# Nanobody variants against a TfoX N-terminal domain-containing protein

The target is a TfoX N-terminal domain-containing protein from Pseudomonadota.

Target sequence: MAKWRKVAPEEKQKLAERLRAALAGRRGVTEKKMFGGICFLLRDNMLCGTGSGNFLFRVGKEAHAAAVKRRGAKAMVHNGRRMEGFIWVDPAACDARSLRSWLGLTLHYVGTLPPKKQR

Starting nanobody, numbered sequentially along its chain: EVQLLESGGGLVQPGGSLRLSCAASGFISWFDLMSWVRQAPGKGPEWVSGILIFGGSTYYADSVKGRFTISRDNSKNTLYLQMNSLRAEDTAVYYCAKYRLTPEGPKNHYRGQGTLVTVSS

The predicted pose of the binder on its target:
């Protein structure tokens, strides 16, 4: 059972920097700081982010079943119920190649969504 | 401090509709799930529906799917539950709740005082 723990500020910053570097140069990608982590958006739709010492990827319901089986992946769960389409990924199990693969999944799904209005 | 205030409960006939509101105050994290939980007389709490603050994904218990719609007003910190095709078994006190989701489960549970919904002829 993975242990939940508080993440040091330097460690949190390093996780966000990994995502930022991998998303560098992509049009339409923006960031928002939120309590507990950083969120990256594609055309104002939530794409991925950091929180609780982990990555979170929005992969969509269709990709969920396959994605959740990957190494270091966990479903987002509440009260025994899976929140399909969102996957927590342990950074220790996520090297640069895996990170690019995860980003590929989320960019594919979120890229199919219409841009959000700014309000 | 997080505060949640439910409103909109009342008496309604079977087949009727009702809309619940939850005014939320305090800080919001993008990992927060806002939910409706109900507790019928003499029964334990039952999770009804949830919405992720960022992304807006919605989730429903099987018992209400297709009849209830959860939504949130982006310009206000207000959560709604539109309840249609109401049945006697929907009678309960409905609570608005907020959780921080983590890989190890929900944390920082907040819940309001509830609003009573009675479905009766």
């Amino acid at each position: 059972m993975a242990k939940w723990r508080k993440v040091a500020p330097e460690e949190k910053q390093k996780l966000a920097e990994r995502l930022r570097a991998a998303l560098a140069g992509r049009r339409g990608v923006t960031e928002k700081k939120m309590f507990g982590g950083i969120c990256f958006l594609l055309r104002d739709n939530m794409l991925c982010g950091t929180g609780s010492g982990n990555f979170l990827f929005r992969v969509g319901k269709e990709a969920h079943a396959a994605a959740v089986k990957r190494r270091g992946a966990k479903a987002m769960v509440h009260n025994g119920r899976r929140m399909e389409g969102f996957i927590w990924v342990d950074p220790a199990a996520c090297d640069a190649r895996s990170l690019r693969s995860w980003l590929g999944l989320t960019l594919h799904y979120v890229g199919t969504l219409p841009p959000k209005k700014q309000r | 401090e997080v505060q949640l205030l439910e409103s909109g409960g009342g008496l309604v006939q079977p087949g009727g509709s009702l809309r619940l509101s939850c005014a939320a105050s305090g800080f919001i994290s993008w990992f927060d799930l806002m939910s409706w939980v109900r507790q019928a007389p003499g029964k334990g709490p039952e999770w009804v529906s949830g919405i992720l603050i960022f992304g807006g994904s919605t989730y429903y218990a099987d018992s209400v799917k297709g009849r209830f719609t959860i939504s949130r007003d982006n310009s206000k910190n207000t959560l709604y539950l539109q309840m249609n095709s109401l049945r006697a078994e929907d009678t309960a006190v409905y609570y608005c709740a907020k959780y921080r989701l983590t890989p190890e489960g929900p944390k920082n549970h907040y819940r309001g005082q509830g609003t009573l919904v009675t479905v009766s002829s």

All structures and binding outcomes described here come from computational prediction rather than measurement.

## CDR1 near target Trp88

The Phe31Asp swap in the binder's CDR1 lowers predicted affinity relative to the starting design, which remains the parent sequence. Phe31 rests against target Thr50, Gly51, Leu56 and Trp88, whereas the aspartate variant cannot be placed with confidence. A short, charged side chain is probably a poor substitute for an aromatic ring on this largely nonpolar patch.

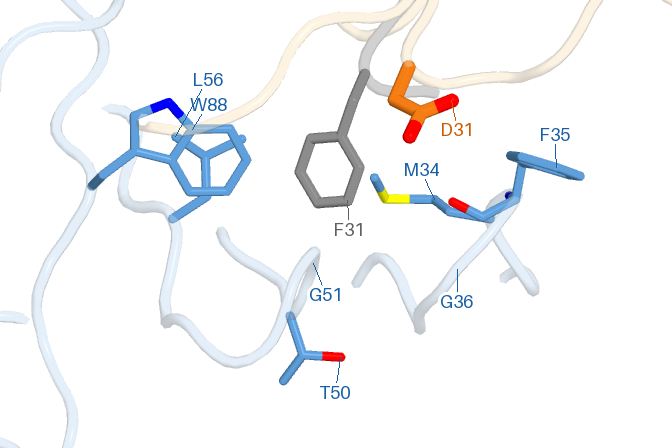
Phe31Asp, with the old side chain in gray, the new one in orange and target residues, including Thr50, Gly51, Leu56 and Trp88, in blue. Here and below, any dashes link polar atoms that lie close in one sampled model; only those that persist from model to model count as bonds in the text.

Phe31Glu, at the same position, is predicted to be deleterious. Glutamate touches target Gly36 but keeps none of the ring's contacts. Its extra length over aspartate apparently cannot replace the lost hydrophobic surface, and Phe31 stays.

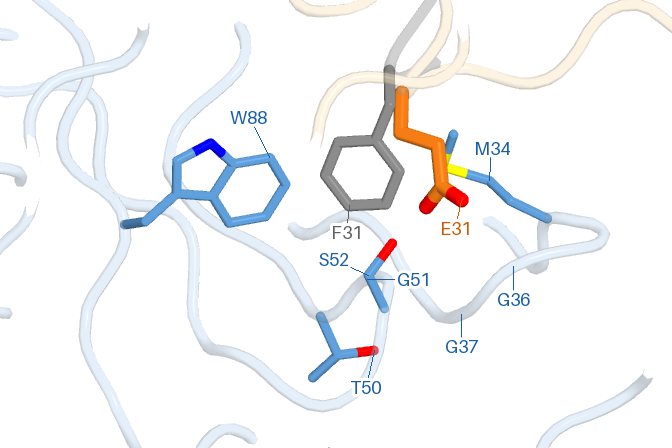
Phe31Glu with target Gly36, Thr50, Gly51 and Trp88.

## The CDR3 loop

In CDR3, Leu101Tyr is expected to hurt binding. The leucine lies against target Met76 and His78, and no reliable binding geometry emerges with tyrosine. The site may accommodate a branched aliphatic group more readily than a larger, rigid ring. The parent sequence keeps leucine.

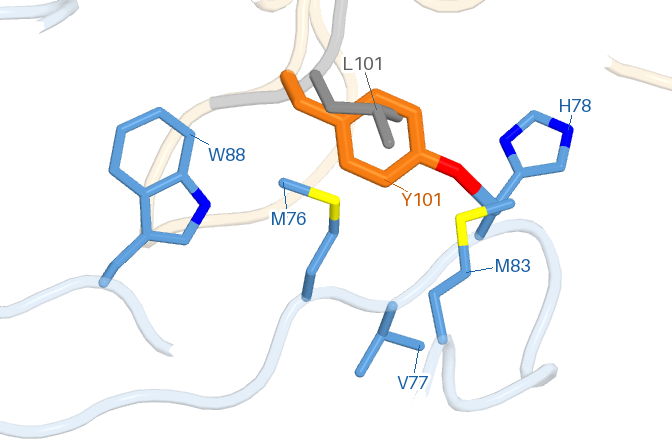
Leu101Tyr with target Met76, Val77, His78 and Met83.

With Pro103Ile, further along the loop, predicted affinity is lower and the swap is dropped. Proline contacts target Asn54 and Trp88, while the placement of isoleucine is uncertain. Both side chains are nonpolar, so proline's compact shape or its restraint of the backbone may be what matters.

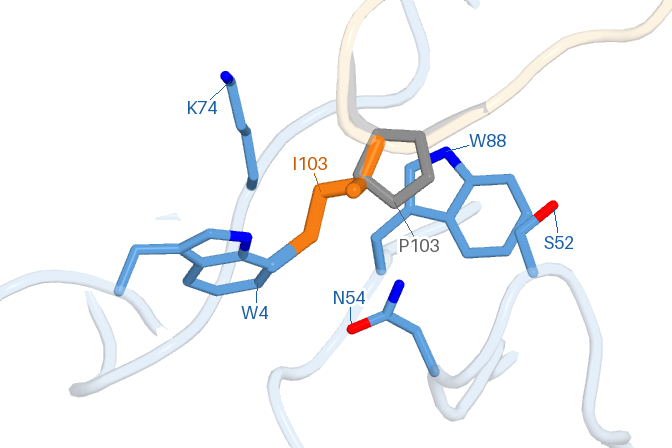
Pro103Ile with target Trp4, Asn54 and Trp88.

## CDR2 and the neighboring loops

Ser57Leu in CDR2 is predicted to be beneficial. Serine and leucine both contact target Phe86, so the partner is unchanged. Leucine offers that aromatic ring more nonpolar surface than a small hydroxyl-bearing residue can, which plausibly explains the gain. This variant becomes the parent sequence.

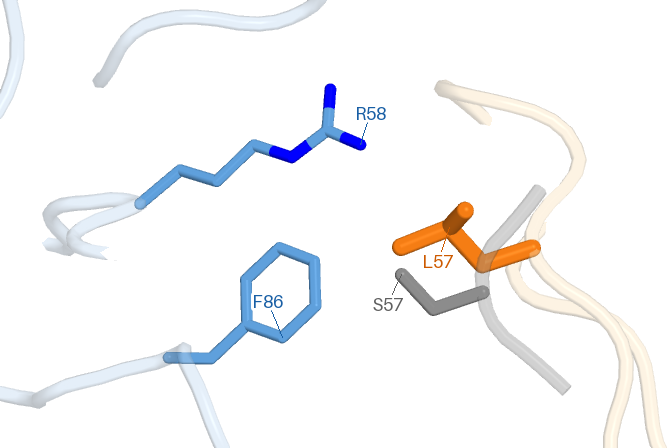
Ser57Leu with target Arg58 and Phe86.

On that background, Ser29Ile in CDR1 gives much lower predicted affinity. Ser29 forms a hydrogen bond to the backbone of target Phe35, and the isoleucine variant has no dependable bound arrangement. Isoleucine lacks a hydroxyl for that bond, and its branched side chain may also crowd the target loop. Serine is retained.

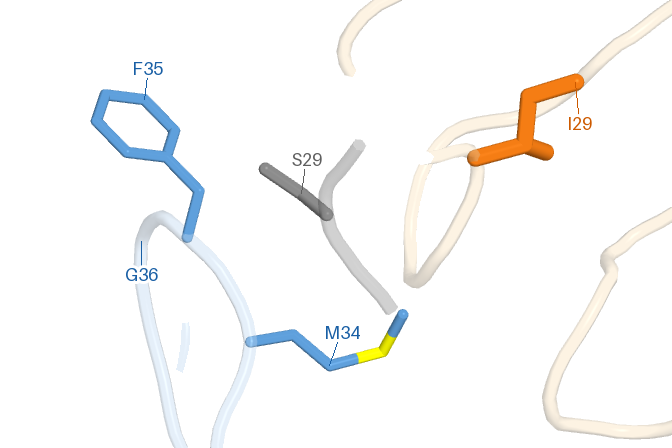
Ser29Ile, with the variant superimposed on the pose of the parent sequence, beside target Met34, Phe35 and Gly36.

The CDR3 swap Leu101Phe is expected to hurt and is not kept. In the current parent sequence, leucine contacts target Met76 and Met83, while phenylalanine meets Met76, Val77 and His78. Since phenylalanine and tyrosine both fare worse than leucine, the ring is a likelier cause than tyrosine's hydroxyl.

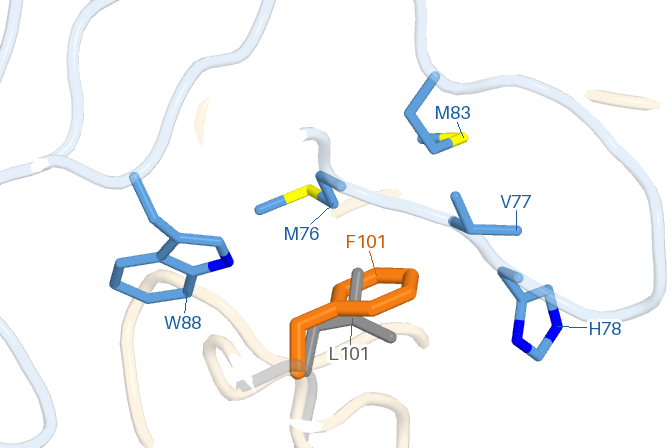
Leu101Phe with target Met76, Val77, His78 and Met83.

Phe31Asp, now made in the presence of binder Leu57, is predicted to be strongly deleterious. The CDR1 phenylalanine covers target Thr50, Gly51 and Trp88, and the prediction again fails to settle on a position for aspartate. Stripping water from a carboxylate is costly without a compensating partner, which this patch seems not to offer. Phe31 remains.

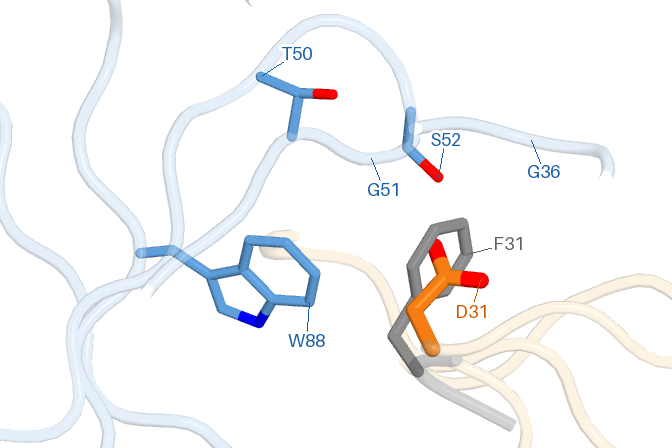
Phe31Asp with target Gly36, Thr50, Gly51 and Trp88.

Predicted affinity is far lower with Leu52Glu in CDR2, and the swap is discarded. Leucine sits against target Met83, whereas the glutamate variant is too uncertain to assign contacts. With target Met76 and Phe86 also nearby, the likely problem is a charge introduced into hydrophobic surroundings.

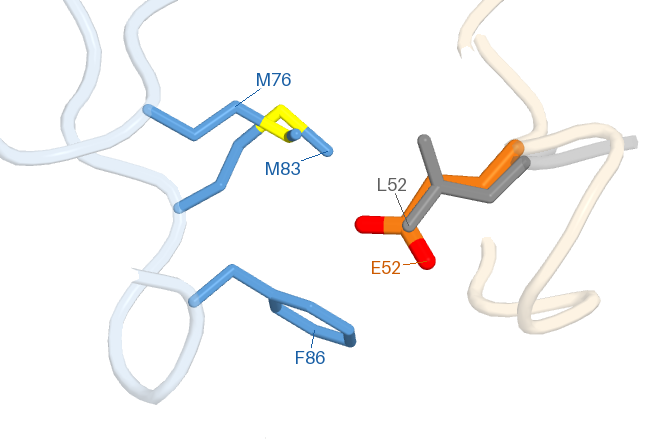
Leu52Glu with target Met76, Met83 and Phe86.

## CDR3 near target Trp4 and Ser52

Glu104Trp is predicted to be neutral. The binder's glutamate leans on target Trp4, while tryptophan only grazes target Trp4, Arg5, Ser52, Asn54 and Lys74. Elsewhere, binder Arg100 gains a contact with target Phe35. The large indole ring appears to find no snug site, and the parent sequence is unchanged.

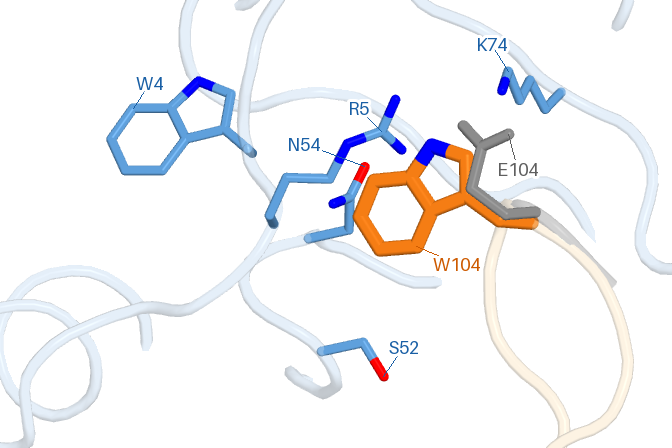
Glu104Trp with target Trp4, Arg5, Ser52, Asn54 and Lys74.

The adjacent swap Pro103Asp is expected to hurt. Proline here nestles against target Trp4, Asn54 and Trp88, and aspartate yields no trustworthy placement. A charged and a hydrophobic replacement have now both lowered predicted affinity, which supports a role for proline's geometry. Pro103 is kept.

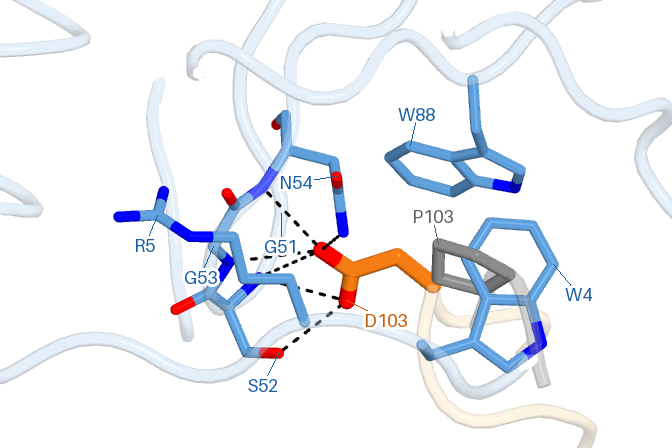
Pro103Asp with target Trp4, Ser52, Asn54 and Trp88.

Arg100Leu leaves predicted affinity about the same and is not carried forward. Arginine only brushes target Ser52, and leucine makes no consistent contact with the target. Such a peripheral role would explain why removing the positive charge matters so little.

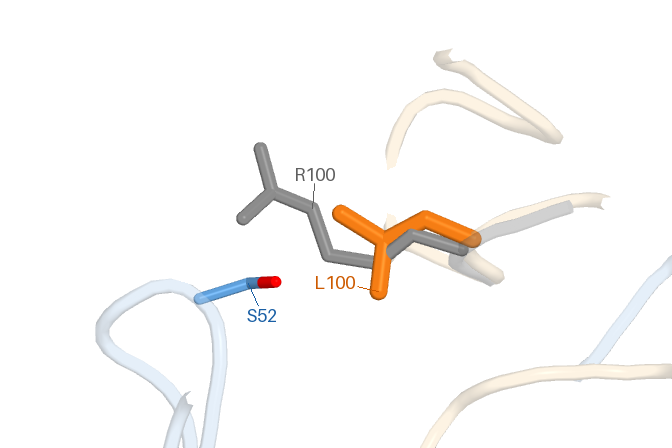
Arg100Leu with target Ser52.

## The surfaces around target Phe35, His78 and Phe86

Phe27Ile/Phe54Ile/Gly55Ala, spanning CDR1 and CDR2, gives higher predicted affinity and becomes the parent sequence. Binder Ile27 keeps the contact that phenylalanine makes with target Phe35. At binder position 54, phenylalanine touches target Met46, while isoleucine reaches Cys39 as well. Binder Ala55 preserves glycine's backbone hydrogen bond to target Lys116 and adds a contact with target Phe86. Nearby, binder Leu52 shifts from target Met83 to Met76.

Closer nonpolar packing around CDR2 is a reasonable interpretation, but the swaps arrive together and none can be credited individually.

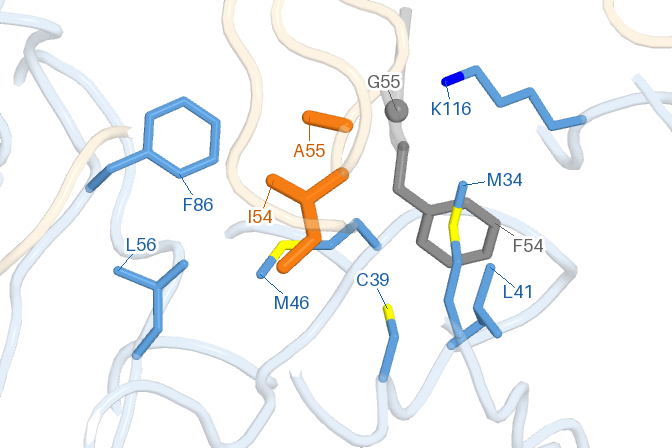
Phe54Ile/Gly55Ala with target Cys39, Met46, Phe86 and Lys116.

In this new background, Leu101Phe in CDR3 is predicted to be deleterious. Leucine contacts target Met76, and phenylalanine extends to target Val77, His78 and Met83 in addition. The contacts alone do not explain the loss, although the ring may force a less favorable fit of the loop. Leu101 stays.

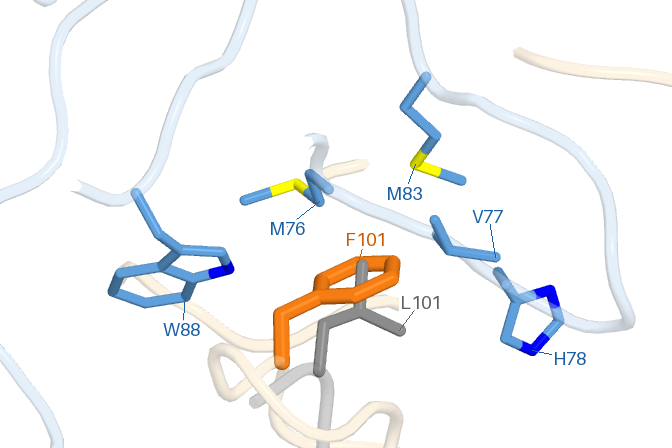
Leu101Phe with target Met76, Val77, His78, Met83 and Trp88.

Pro106Ser in CDR3 is expected to help. Proline simply rests against target His78, whereas serine forms a hydrogen bond with it. The backbone of binder Thr102 also gains a hydrogen bond to target Trp88. A small hydroxyl group suits the polar imidazole of histidine, and removing proline's constraint may let the loop settle more closely. The swap joins the parent sequence.

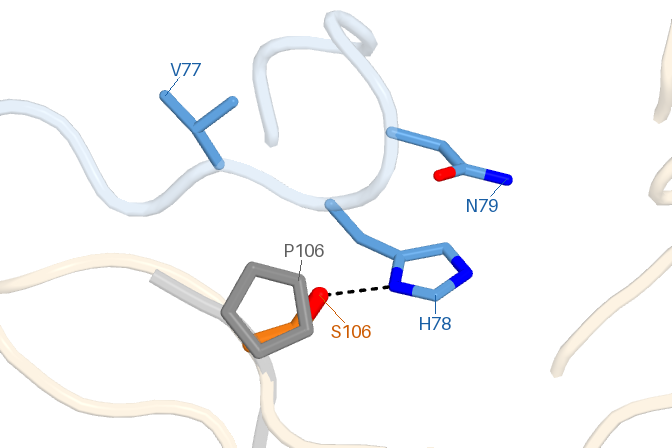
Pro106Ser with target Val77, His78 and Asn79.

For Phe31Asp/Leu57Ser/Leu101Phe, which alters every CDR, predicted affinity is much lower. Binder Phe31 contacts target Gly36, Thr50, Gly51, Leu56 and Trp88, but aspartate merely skims target Phe35. The packing of binder Leu57 against target Phe86 gives way to glancing serine contacts with Arg58 and Phe86. At binder position 101, phenylalanine adds target Val77 and Met83 to leucine's partners, Met76 and His78.

Other CDR1 contacts also suffer. Binder Ile27 loses target Phe35, and binder Trp30 loses its hydrogen bonds to the backbone of target Lys32 and Phe35. Each swap is either unfavorable alone or reverses an earlier gain, so all may contribute, in unknown shares. The variant is set aside.

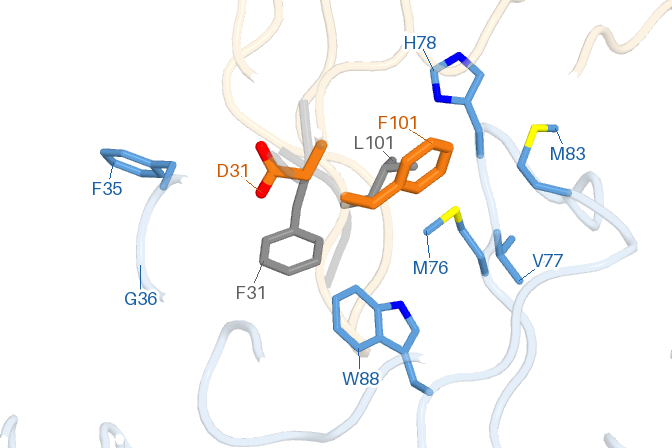
Phe31Asp/Leu101Phe with target Phe35, Gly36, Met76, His78 and Trp88.

Leu101Phe alone, in the parent sequence carrying Ser106, lowers predicted affinity. The ring again keeps leucine's contacts with target Met76 and His78 and adds Val77 and Met83, but binder Trp30 loses its hydrogen bond to the backbone of target Lys32. Extra bulk in CDR3 may alter how the whole nanobody sits, so touching more residues need not mean a better fit. Leucine is retained.

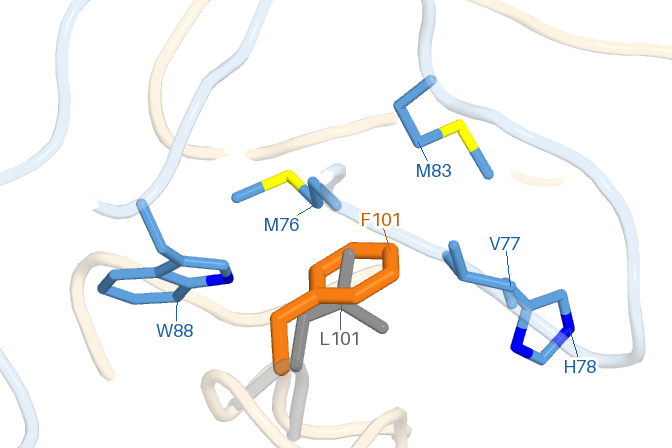
Leu101Phe beside target Met76, Val77, His78 and Met83.

Ile27Leu in CDR1 is predicted to be neutral, and the parent sequence keeps isoleucine. Both isomers lie against target Phe35, suggesting that this hydrophobic contact is insensitive to where the side chain branches.

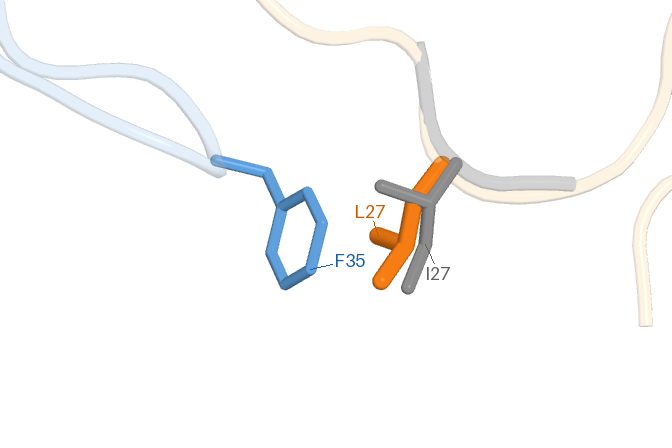
Ile27Leu with target Phe35.

## The interface as a whole

The best design overall carries Phe27Ile/Phe54Ile/Gly55Ala/Ser57Leu/Pro106Ser. Its predicted affinity is much higher than that of the starting nanobody, and its interface is modelled with moderate confidence.

Final sequence: EVQLLESGGGLVQPGGSLRLSCAASGIISWFDLMSWVRQAPGKGPEWVSGILIIAGLTYYADSVKGRFTISRDNSKNTLYLQMNSLRAEDTAVYYCAKYRLTPEGSKNHYRGQGTLVTVSS

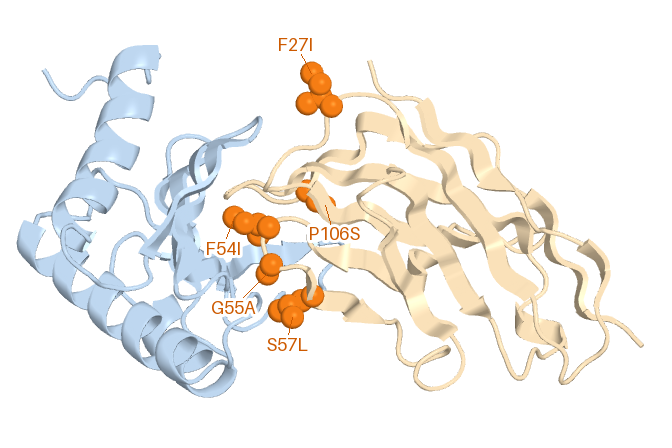
The final complex, with the target in pale blue, the binder in pale orange and side chains that differ from the start as orange spheres.

The predictions favor a largely hydrophobic binding surface with small polar residues where a hydrogen-bond partner is within reach. In CDR1, they favor the aromatic Phe31 against target Thr50, Gly51, Leu56 and Trp88, and the small Ser29 bonded to the backbone of target Phe35. Binder Trp30 packs and forms hydrogen bonds along the target segment from Lys32 to Cys39, although no swap tests its importance. Binder position 27 accepts either isoleucine or leucine.

In CDR2, the favored side chains are aliphatic: Leu52 against target Met76 and Phe86, and Leu57 against Phe86. Binder Ile54 and Ala55 fit the same pattern, though they are supported only as a group with Ile27. In CDR3, the predictions favor Leu101 against target Met76 and His78, Pro103 beside target Asn54 and Trp88, and Ser106 as a hydrogen-bond partner for target His78. Binder positions 100 and 104 appear tolerant, on the evidence of one swap each.

The changes to avoid, according to these predictions, are acidic residues at binder positions 31 and 52, a bulky nonpolar residue at 29, an aromatic ring at 101 and replacement of the proline at 103.